# Side-chain changes in a minibinder against a Lokiarchaeota Roadblock/LAMTOR2 protein

The surface covered by the binder was a largely helical patch, mixing basic and hydrophobic side chains, on a Roadblock/LAMTOR2 domain-containing protein from Candidatus Lokiarchaeota.

The target sequence, possibly one domain of that protein, was: MNEIELPKSQKIERLNQILIELKNKGKLLGVLFAYRNGGLIAKDFKEDIDFNNFTSMCASVLESATDLGRTMGDRKVNKIIAELEGQTIVIIECDEKTFLVFDINYESNFNIILEKIEMYIRKIIFLY

The 93-residue starting binder was: MSEAEKIVEKYVAMTDGKGKEIGKKLRKEVKKALKKLKTNEERLSFLEDAQFAAVDLKYAIGDPKKNDLFESLFKVLRELAKEARKKIAEENQ

Computed backbone of the complex, before any changes:
């Protein structure tokens, strides 16, 4: 049997499909995955913004919240919610070095995402 | 259904035995399957399929009594994938 058609690793394609699924299922404005040092890995957003700067700012917010949790009895941050006019930014740590950002509005079904968030995080961190 | 998915499904369906022992059996069978593949990229892709299948099964079943089983399977698959990534990195140096 010829095995030359066995699949090769498709790490970035698999990650992009997960982000697309998250954005579509939750009717999100956008979703991104990044390193805690501010390095953007992948994104799927409706609108174009300065994603390098946005990601760096989200990483800084996560770092500060992590420090707060450490100060408050060494507690882990569950999630960070920033309610802006007309939209909400949610930051969720995936592991010690990576995180997700969700951009949502009143039309989003974010609770559907939260119900399965552990499944999505585990798949993503297996890739990264 | 891929071969990776079939292997994982078989070991998730085992009802007799400790998760650590089932994980050792999974490791042996997965290693046998990996030897049939020609490149470390193919081996990593196989392991990624297995990891996703294990995650999907854990959350589809949703049975807390199987948590130790699934963590044992995740550990085995994570370790094998880490080894494959290391070999790929060495090949690219």
């Amino acid at each position: 049997m010829n095995e030359i058609e066995l699949p090769k690793s498709q790490k970035i394609e698999r990650l992009n499909q997960i982000l697309i699924e998250l954005k579509n299922k939750g009717k999100l404005l956008g979703v991104l995955f990044a390193y805690r040092n501010g390095g953007l890995i992948a994104k799927d957003f409706k609108e174009d913004i300065d994603f390098n700067n946005f990601t760096s700012m989200c990483a800084s917010v996560l770092e500060s919240a992590t420090d707060l949790g450490r100060t408050m009895g060494d507690r882990k941050v569950n999630k960070i919610i920033a309610e802006l006019e007309g939209q909400t930014i949610v930051i969720i740590e995936c592991d010690e070095k990576t995180f997700l950002v969700f951009d949502i509005n009143y039309e989003s079904n974010f609770n559907i995402i939260l119900e399965k968030i552990e499944m999505y995080i585990r798949k993503i961190i297996f890739l990264y | 259904m891929s071969e990776a998915e079939k292997i994982v499904e078989k070991y998730v369906a085992m009802t007799d035995g400790k998760g650590k022992e089932i994980g050792k059996k999974l490791r042996k069978e997965v290693k046998k399957a990996l030897k049939k593949l020609k490149t470390n990229e193919e081996r990593l892709s196989f392991l990624e399929d297995a990891q996703f299948a294990a995650v999907d099964l854990k959350y589809a079943i949703g049975d807390p009594k199987k948590n130790d089983l699934f963590e044992s399977l995740f550990k085995v698959l994570r370790e094998l994938a880490k080894e494959a990534r290391k070999k790929i990195a060495e090949e690219n140096q």

All structures and binding outcomes described here were computed, not measured. The binder met the target through helices 3 and 4. Each trial made two changes to the current lead, the best design up to that point, and was compared with it.

## Trial 1: L44F and F52Y

In helix 3, L44 had no steady target contact, while F52 lay against target I18, K123 and L127. L44F with F52Y was predicted to destabilize the complex greatly. No reliable pose emerged, perhaps because the added hydroxyl suited that nonpolar site poorly.

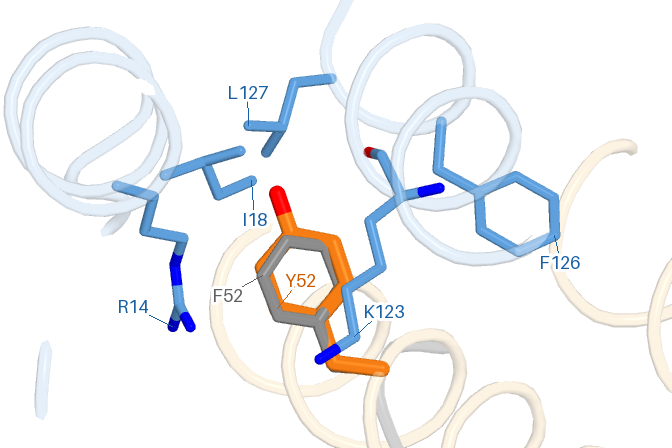
F52Y overlaid on the earlier pose near target I18, K123 and L127, with the old side chain gray, the new orange and target residues blue. In every panel, a dashed line is a polar contact in that particular model; the text goes by what most predictions agree on, which may be fewer bonds.

## Trial 2: T15N and E71N

T15N changed a loop residue without steady target contact, and E71N replaced a helix 4 salt bridge partner of target R122. The pair was predicted to be beneficial and entered the current lead. Neither asparagine made lasting contact, but the pose shifted, moving target F126 from binder V55 and F74 to L47 and E48. Releasing the bridge may have allowed a better fit.

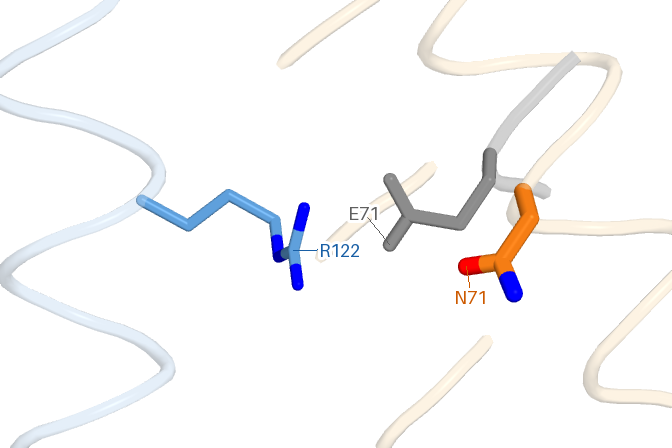
E71N beside target R122.

## Trial 3: L77F and A81L

L77F and A81L enlarged two helix 4 residues resting on target F126. A large predicted loss followed. The binder could not be placed reliably, possibly because the extra bulk crowded that ring.

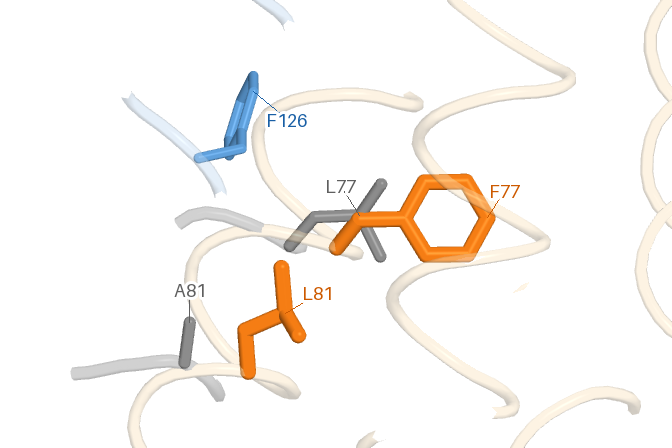
L77F and A81L around target F126.

## Trial 4: L47M and F74L

L47M altered a helix 3 contact with target F126, and F74L a helix 4 contact with target R122. Together they were expected to hurt severely. The binding geometry became uncertain; leucine may have covered R122 less well than a ring.

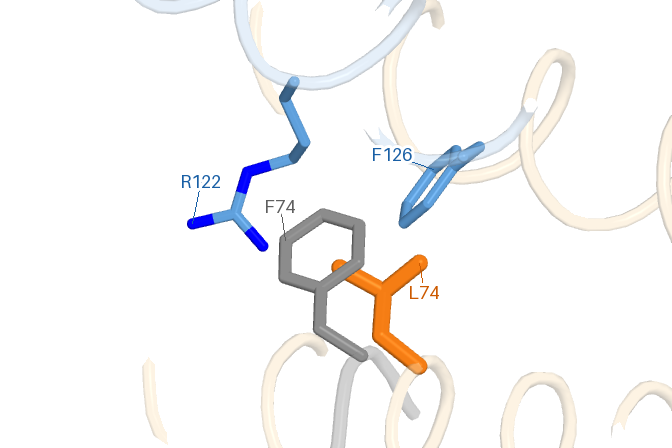
F74L near target R122 and F126.

## Trial 5: F52Y and R85P

Binder F52 touched target R14, I18, K123 and L127, while R85 hydrogen-bonded to the target F126 backbone. F52Y with R85P was predicted to be strongly deleterious. No dependable pose remained. Besides any cost of the hydroxyl, proline probably distorted helix 4.

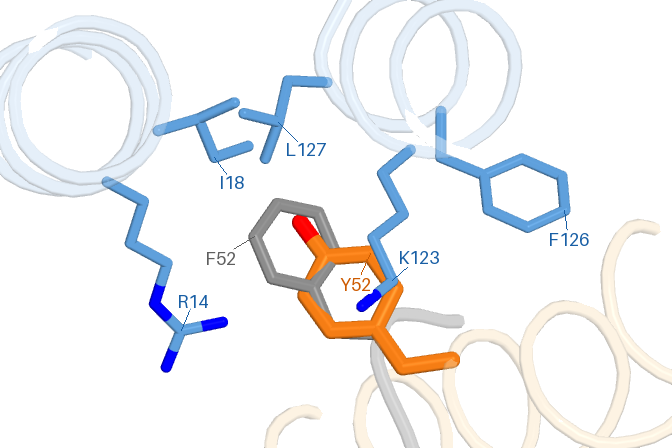
F52Y among target R14, I18, K123 and L127.

## Trial 6: Q51G and F74Y

Q51G removed a helix 3 side chain lying on target F126, and F74Y added a hydroxyl to the ring against target R122. These changes were predicted to stabilize the complex and were carried forward. Y74 hydrogen-bonded to the R122 backbone and contacted both R122 and F126, while binder R78 reached F126 and the target I125 backbone. Glycine, which only grazed F126, may have made room for this arrangement.

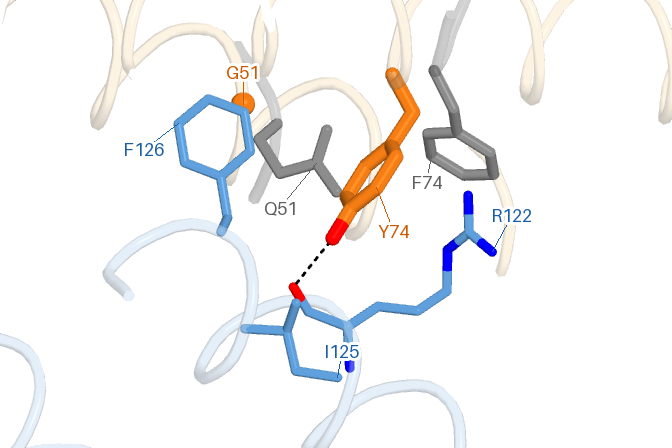
Q51G and F74Y with target R122, I125 and F126.

## Trial 7: E48Q and Y59E

In helix 3, E48 formed a salt bridge with target R14 and touched F126 and L127, while Y59 covered target E118, M119 and R122. E48Q with Y59E gave a predicted loss. Q48 bonded to the F126 backbone and E59 paired with target K116, apparently too little to replace the R14 bridge and the aromatic packing.

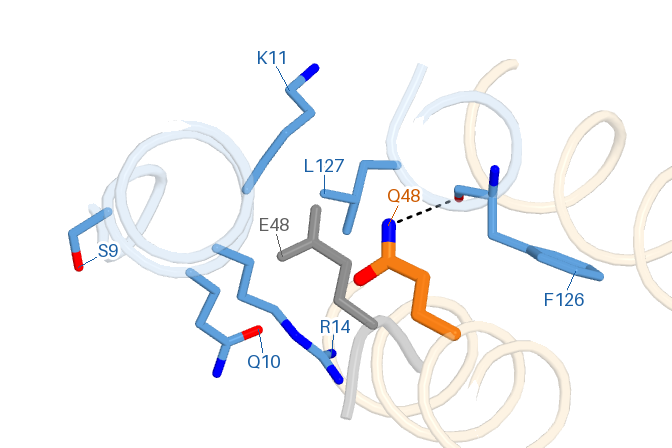
E48Q near target R14, F126 and L127.

## Trial 8: E41D and D56N

E41D shortened a helix 3 residue lying against target K8, and D56N neutralized the salt bridge partner of target K123. The combination was expected to hurt. D41 only brushed target K8 and S9, and N56 held K123 by a hydrogen bond, probably a poorer substitute for paired charges.

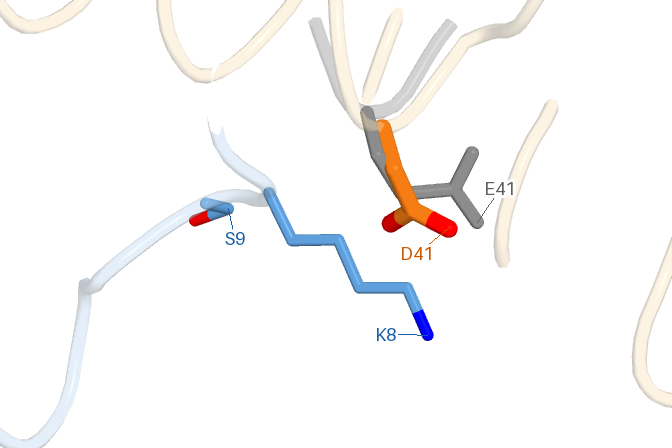
E41D beside target K8 and S9.

## Trial 9: F52S and D56E

F52S removed the ring contacting target I18, K123 and L127, while D56E lengthened the acid paired with K123. The predicted loss was large. No convincing pose was found, plausibly because serine left the hydrophobic patch uncovered.

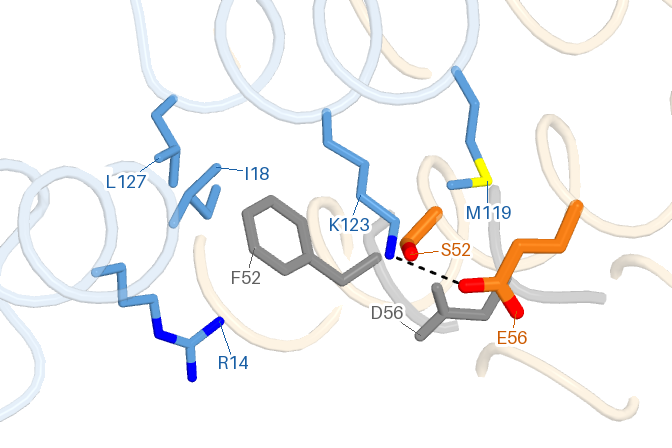
F52S and D56E with target I18, K123 and L127.

## Trial 10: E42I and E48D

In helix 3, E42 skimmed target P7, whereas E48 bridged to target R14 and touched F126 and L127. E42I with E48D was expected to help, and the variant became the current lead. I42 had no steady contact, and D48 kept only R14, salt bridge included. Binder L44 now met target Q10, and Y74 and R78 gained bonds to the target backbone at F126 and Y128, although R85 lost its own. The shorter acid may have let the target's C-terminal end settle against helix 4.

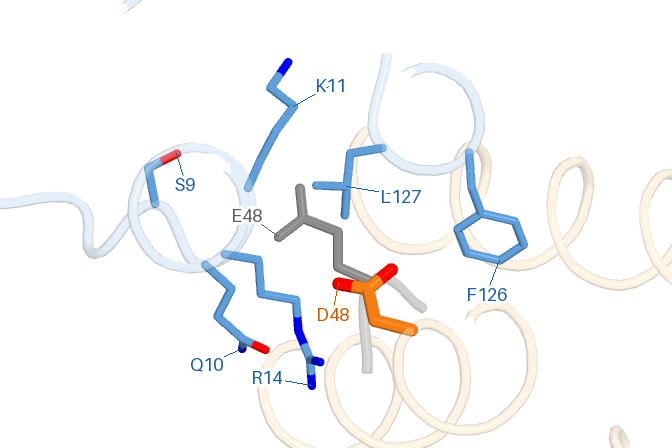
E48D near target Q10, R14, F126 and L127.

## Trial 11: D56F and L77F

D56F replaced the acid bridging to target K123, and L77F enlarged a contact with target F126. They were predicted to destabilize the complex severely. No trustworthy pose resulted; lost charge pairing, crowding or both could have been responsible.

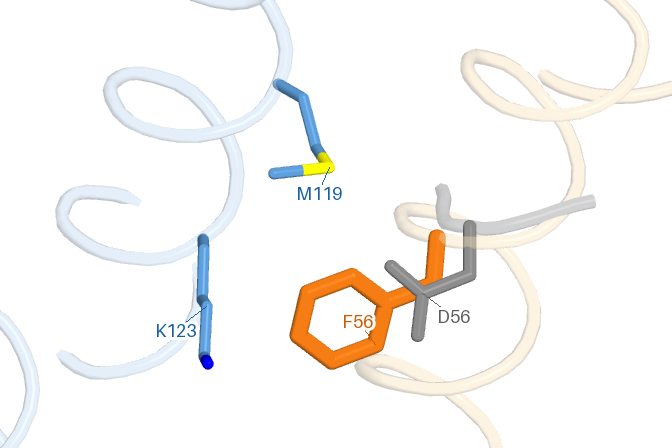
D56F beside target M119 and K123.

## Trial 12: E41Q and R78I

E41 by now only grazed target Q10, while R78 in helix 4 lay on target I125 and F126 and bonded to the backbone of I125 and Y128. E41Q with R78I produced a large predicted loss. Q41 remained peripheral, and I78 kept only the F126 contact, suggesting that the arginine's hydrogen bonds mattered.

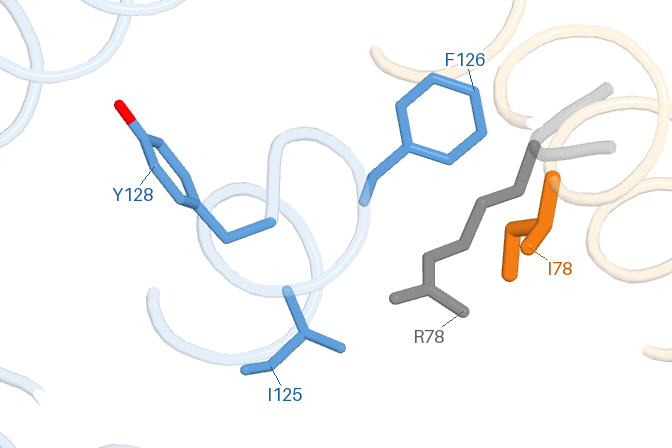
R78I with target I125, F126 and Y128.

## Trial 13: D56Q and F70D

D56Q removed the charge facing target K123, and F70D replaced a helix 4 ring that scarcely reached target R122. The pair was predicted to be highly deleterious. Q56 touched and hydrogen-bonded to K123, while D70 stayed marginal. The missing salt bridge may again have contributed, as may the loss of binder N71's hydrogen bond to R122.

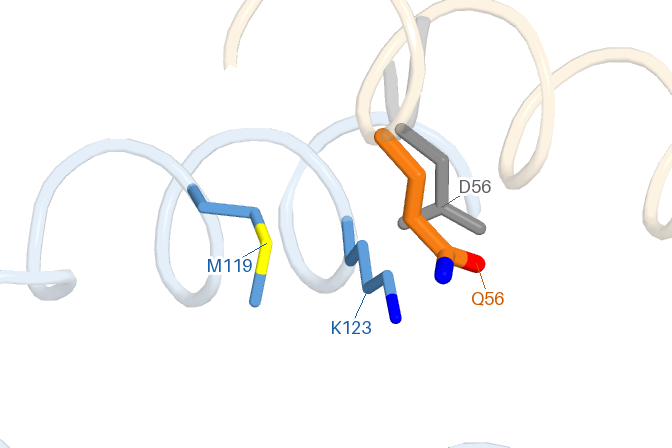
D56Q near target M119 and K123.

## Trial 14: D49Y and R85Q

D49 in helix 3 formed a second salt bridge with target R14, and R85 rested on target L127. D49Y with R85Q was expected to hurt greatly. The binder's placement became unreliable, perhaps because a bulky neutral ring could not replace an acid beside R14.

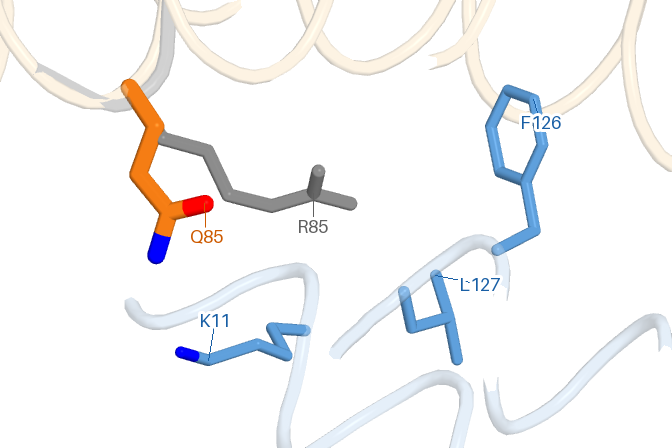
R85Q overlaid on the earlier pose near target K11, F126 and L127.

## Trial 15: N71W and Y74Q

Binder N71 hydrogen-bonded to target R122, and Y74 held target R122 and F126 through packing and backbone bonds. For N71W with Y74Q, a large loss was predicted. W71 hardly reached R122, and Q74 merely lay against it. The lost hydrogen bonds and aromatic contact with F126 offered a likely explanation.

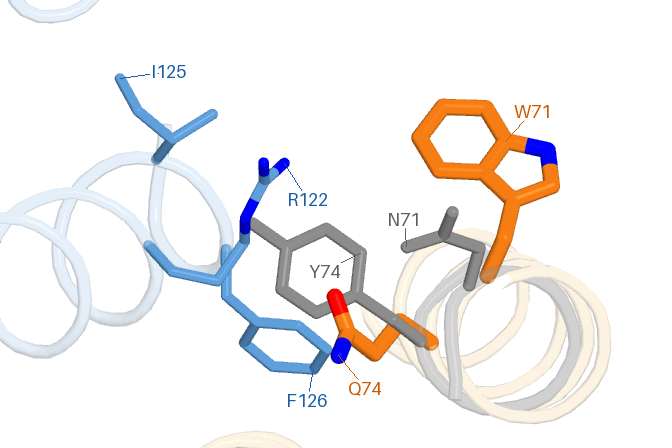
N71W and Y74Q with target R122, I125 and F126.

## Trial 16: N71E and K75D

N71E restored the original acid where asparagine bonded to target R122, and K75D reversed a helix 4 charge without steady target contact. The pair was predicted to be neutral and was not retained. E71 regained its salt bridge and D75 stayed off the target, so the bridge offered no evident advantage here.

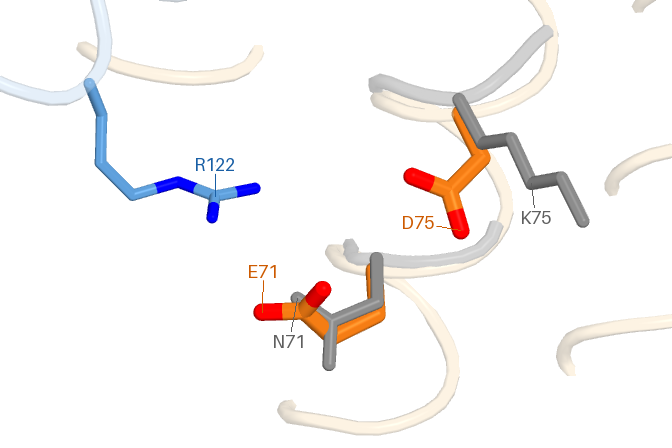
N71E and K75D with target R122.

## Trial 17: F52Y and V55D

F52 contacted target I18, K123 and L127, and its helix 3 neighbor V55 sat against target M119, R122 and K123. F52Y with V55D was predicted to be strongly destabilizing. As in every F52Y variant, no reliable pose appeared. Despite the nearby basic residues, aspartate may also have buried a charge among nonpolar atoms.

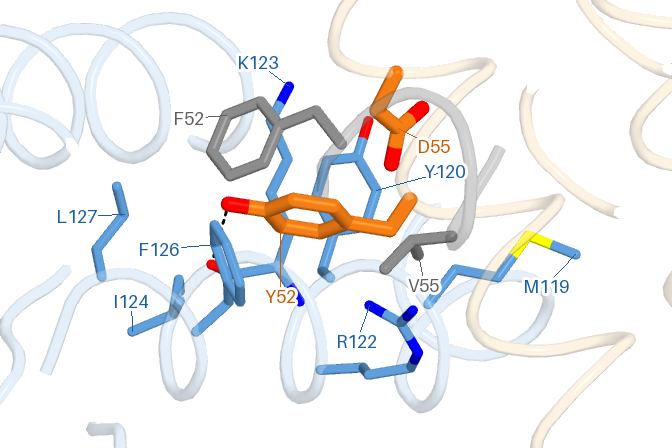
F52Y and V55D among target M119, R122, K123 and L127.

## Trial 18: G51Y and Y74F

G51Y placed a ring where glycine grazed target F126, and Y74F removed the hydroxyl bonded to the target backbone at R122 and F126. The result was a large predicted loss. Y51 contacted both residues, but F74 kept only its R122 packing and binder L77 lost F126. The new ring may have displaced helix 4 contacts, compounding the loss of the hydroxyl.

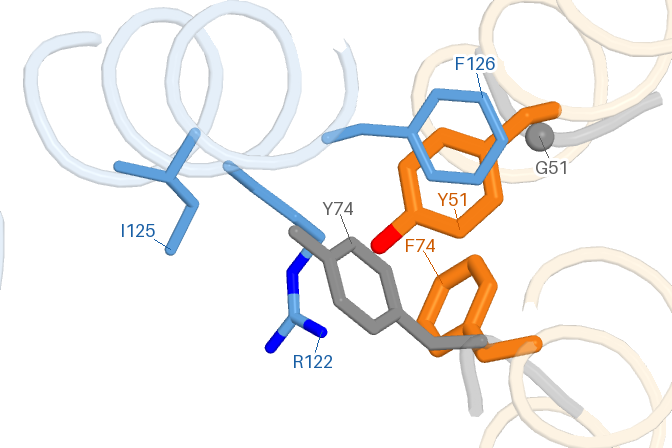
G51Y and Y74F with target R122, I125 and F126.

## The resulting design and the target's preferences

The best design came from trial 10 and carried T15N, E42I, E48D, Q51G, E71N and F74Y. It showed a large predicted gain over the start, and its interface was modelled with confidence.

Its sequence was: MSEAEKIVEKYVAMNDGKGKEIGKKLRKEVKKALKKLKTNEIRLSFLDDAGFAAVDLKYAIGDPKKNDLFNSLYKVLRELAKEARKKIAEENQ

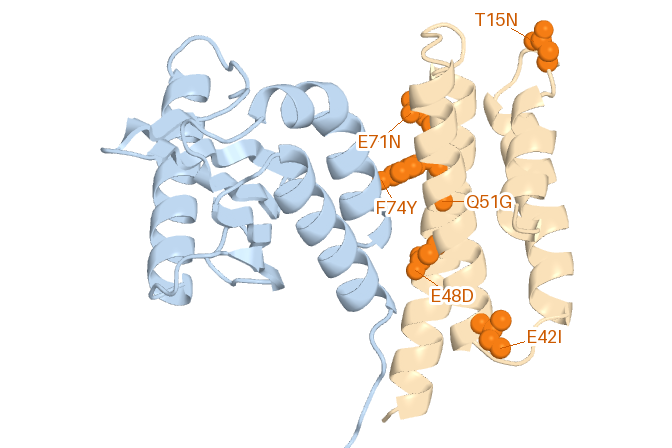
The final complex, with the target pale blue, the binder pale orange and side chains differing from the start as orange spheres.

Because changes came in pairs, preferences at single positions remained inferences. On binder helix 3, the predictions favored aspartates at 48 and 49 for target R14, and at 56 for target K123. These flanked nonpolar F52 and V55, with Y59 covering target E118 and M119.

Around target F126, the predictions favored glycine at binder position 51 together with tyrosine at 74, modest nonpolar side chains at 77 and 81, and arginine at 78 to bond with the target's C-terminal backbone. Asparagine sufficed at 71, facing target R122. They disfavored neutralizing the three acids, adding polarity at 52 or 55, adding bulk at 51, 77 or 81, and giving up the hydrogen bonds from Y74 and R78 to the target backbone.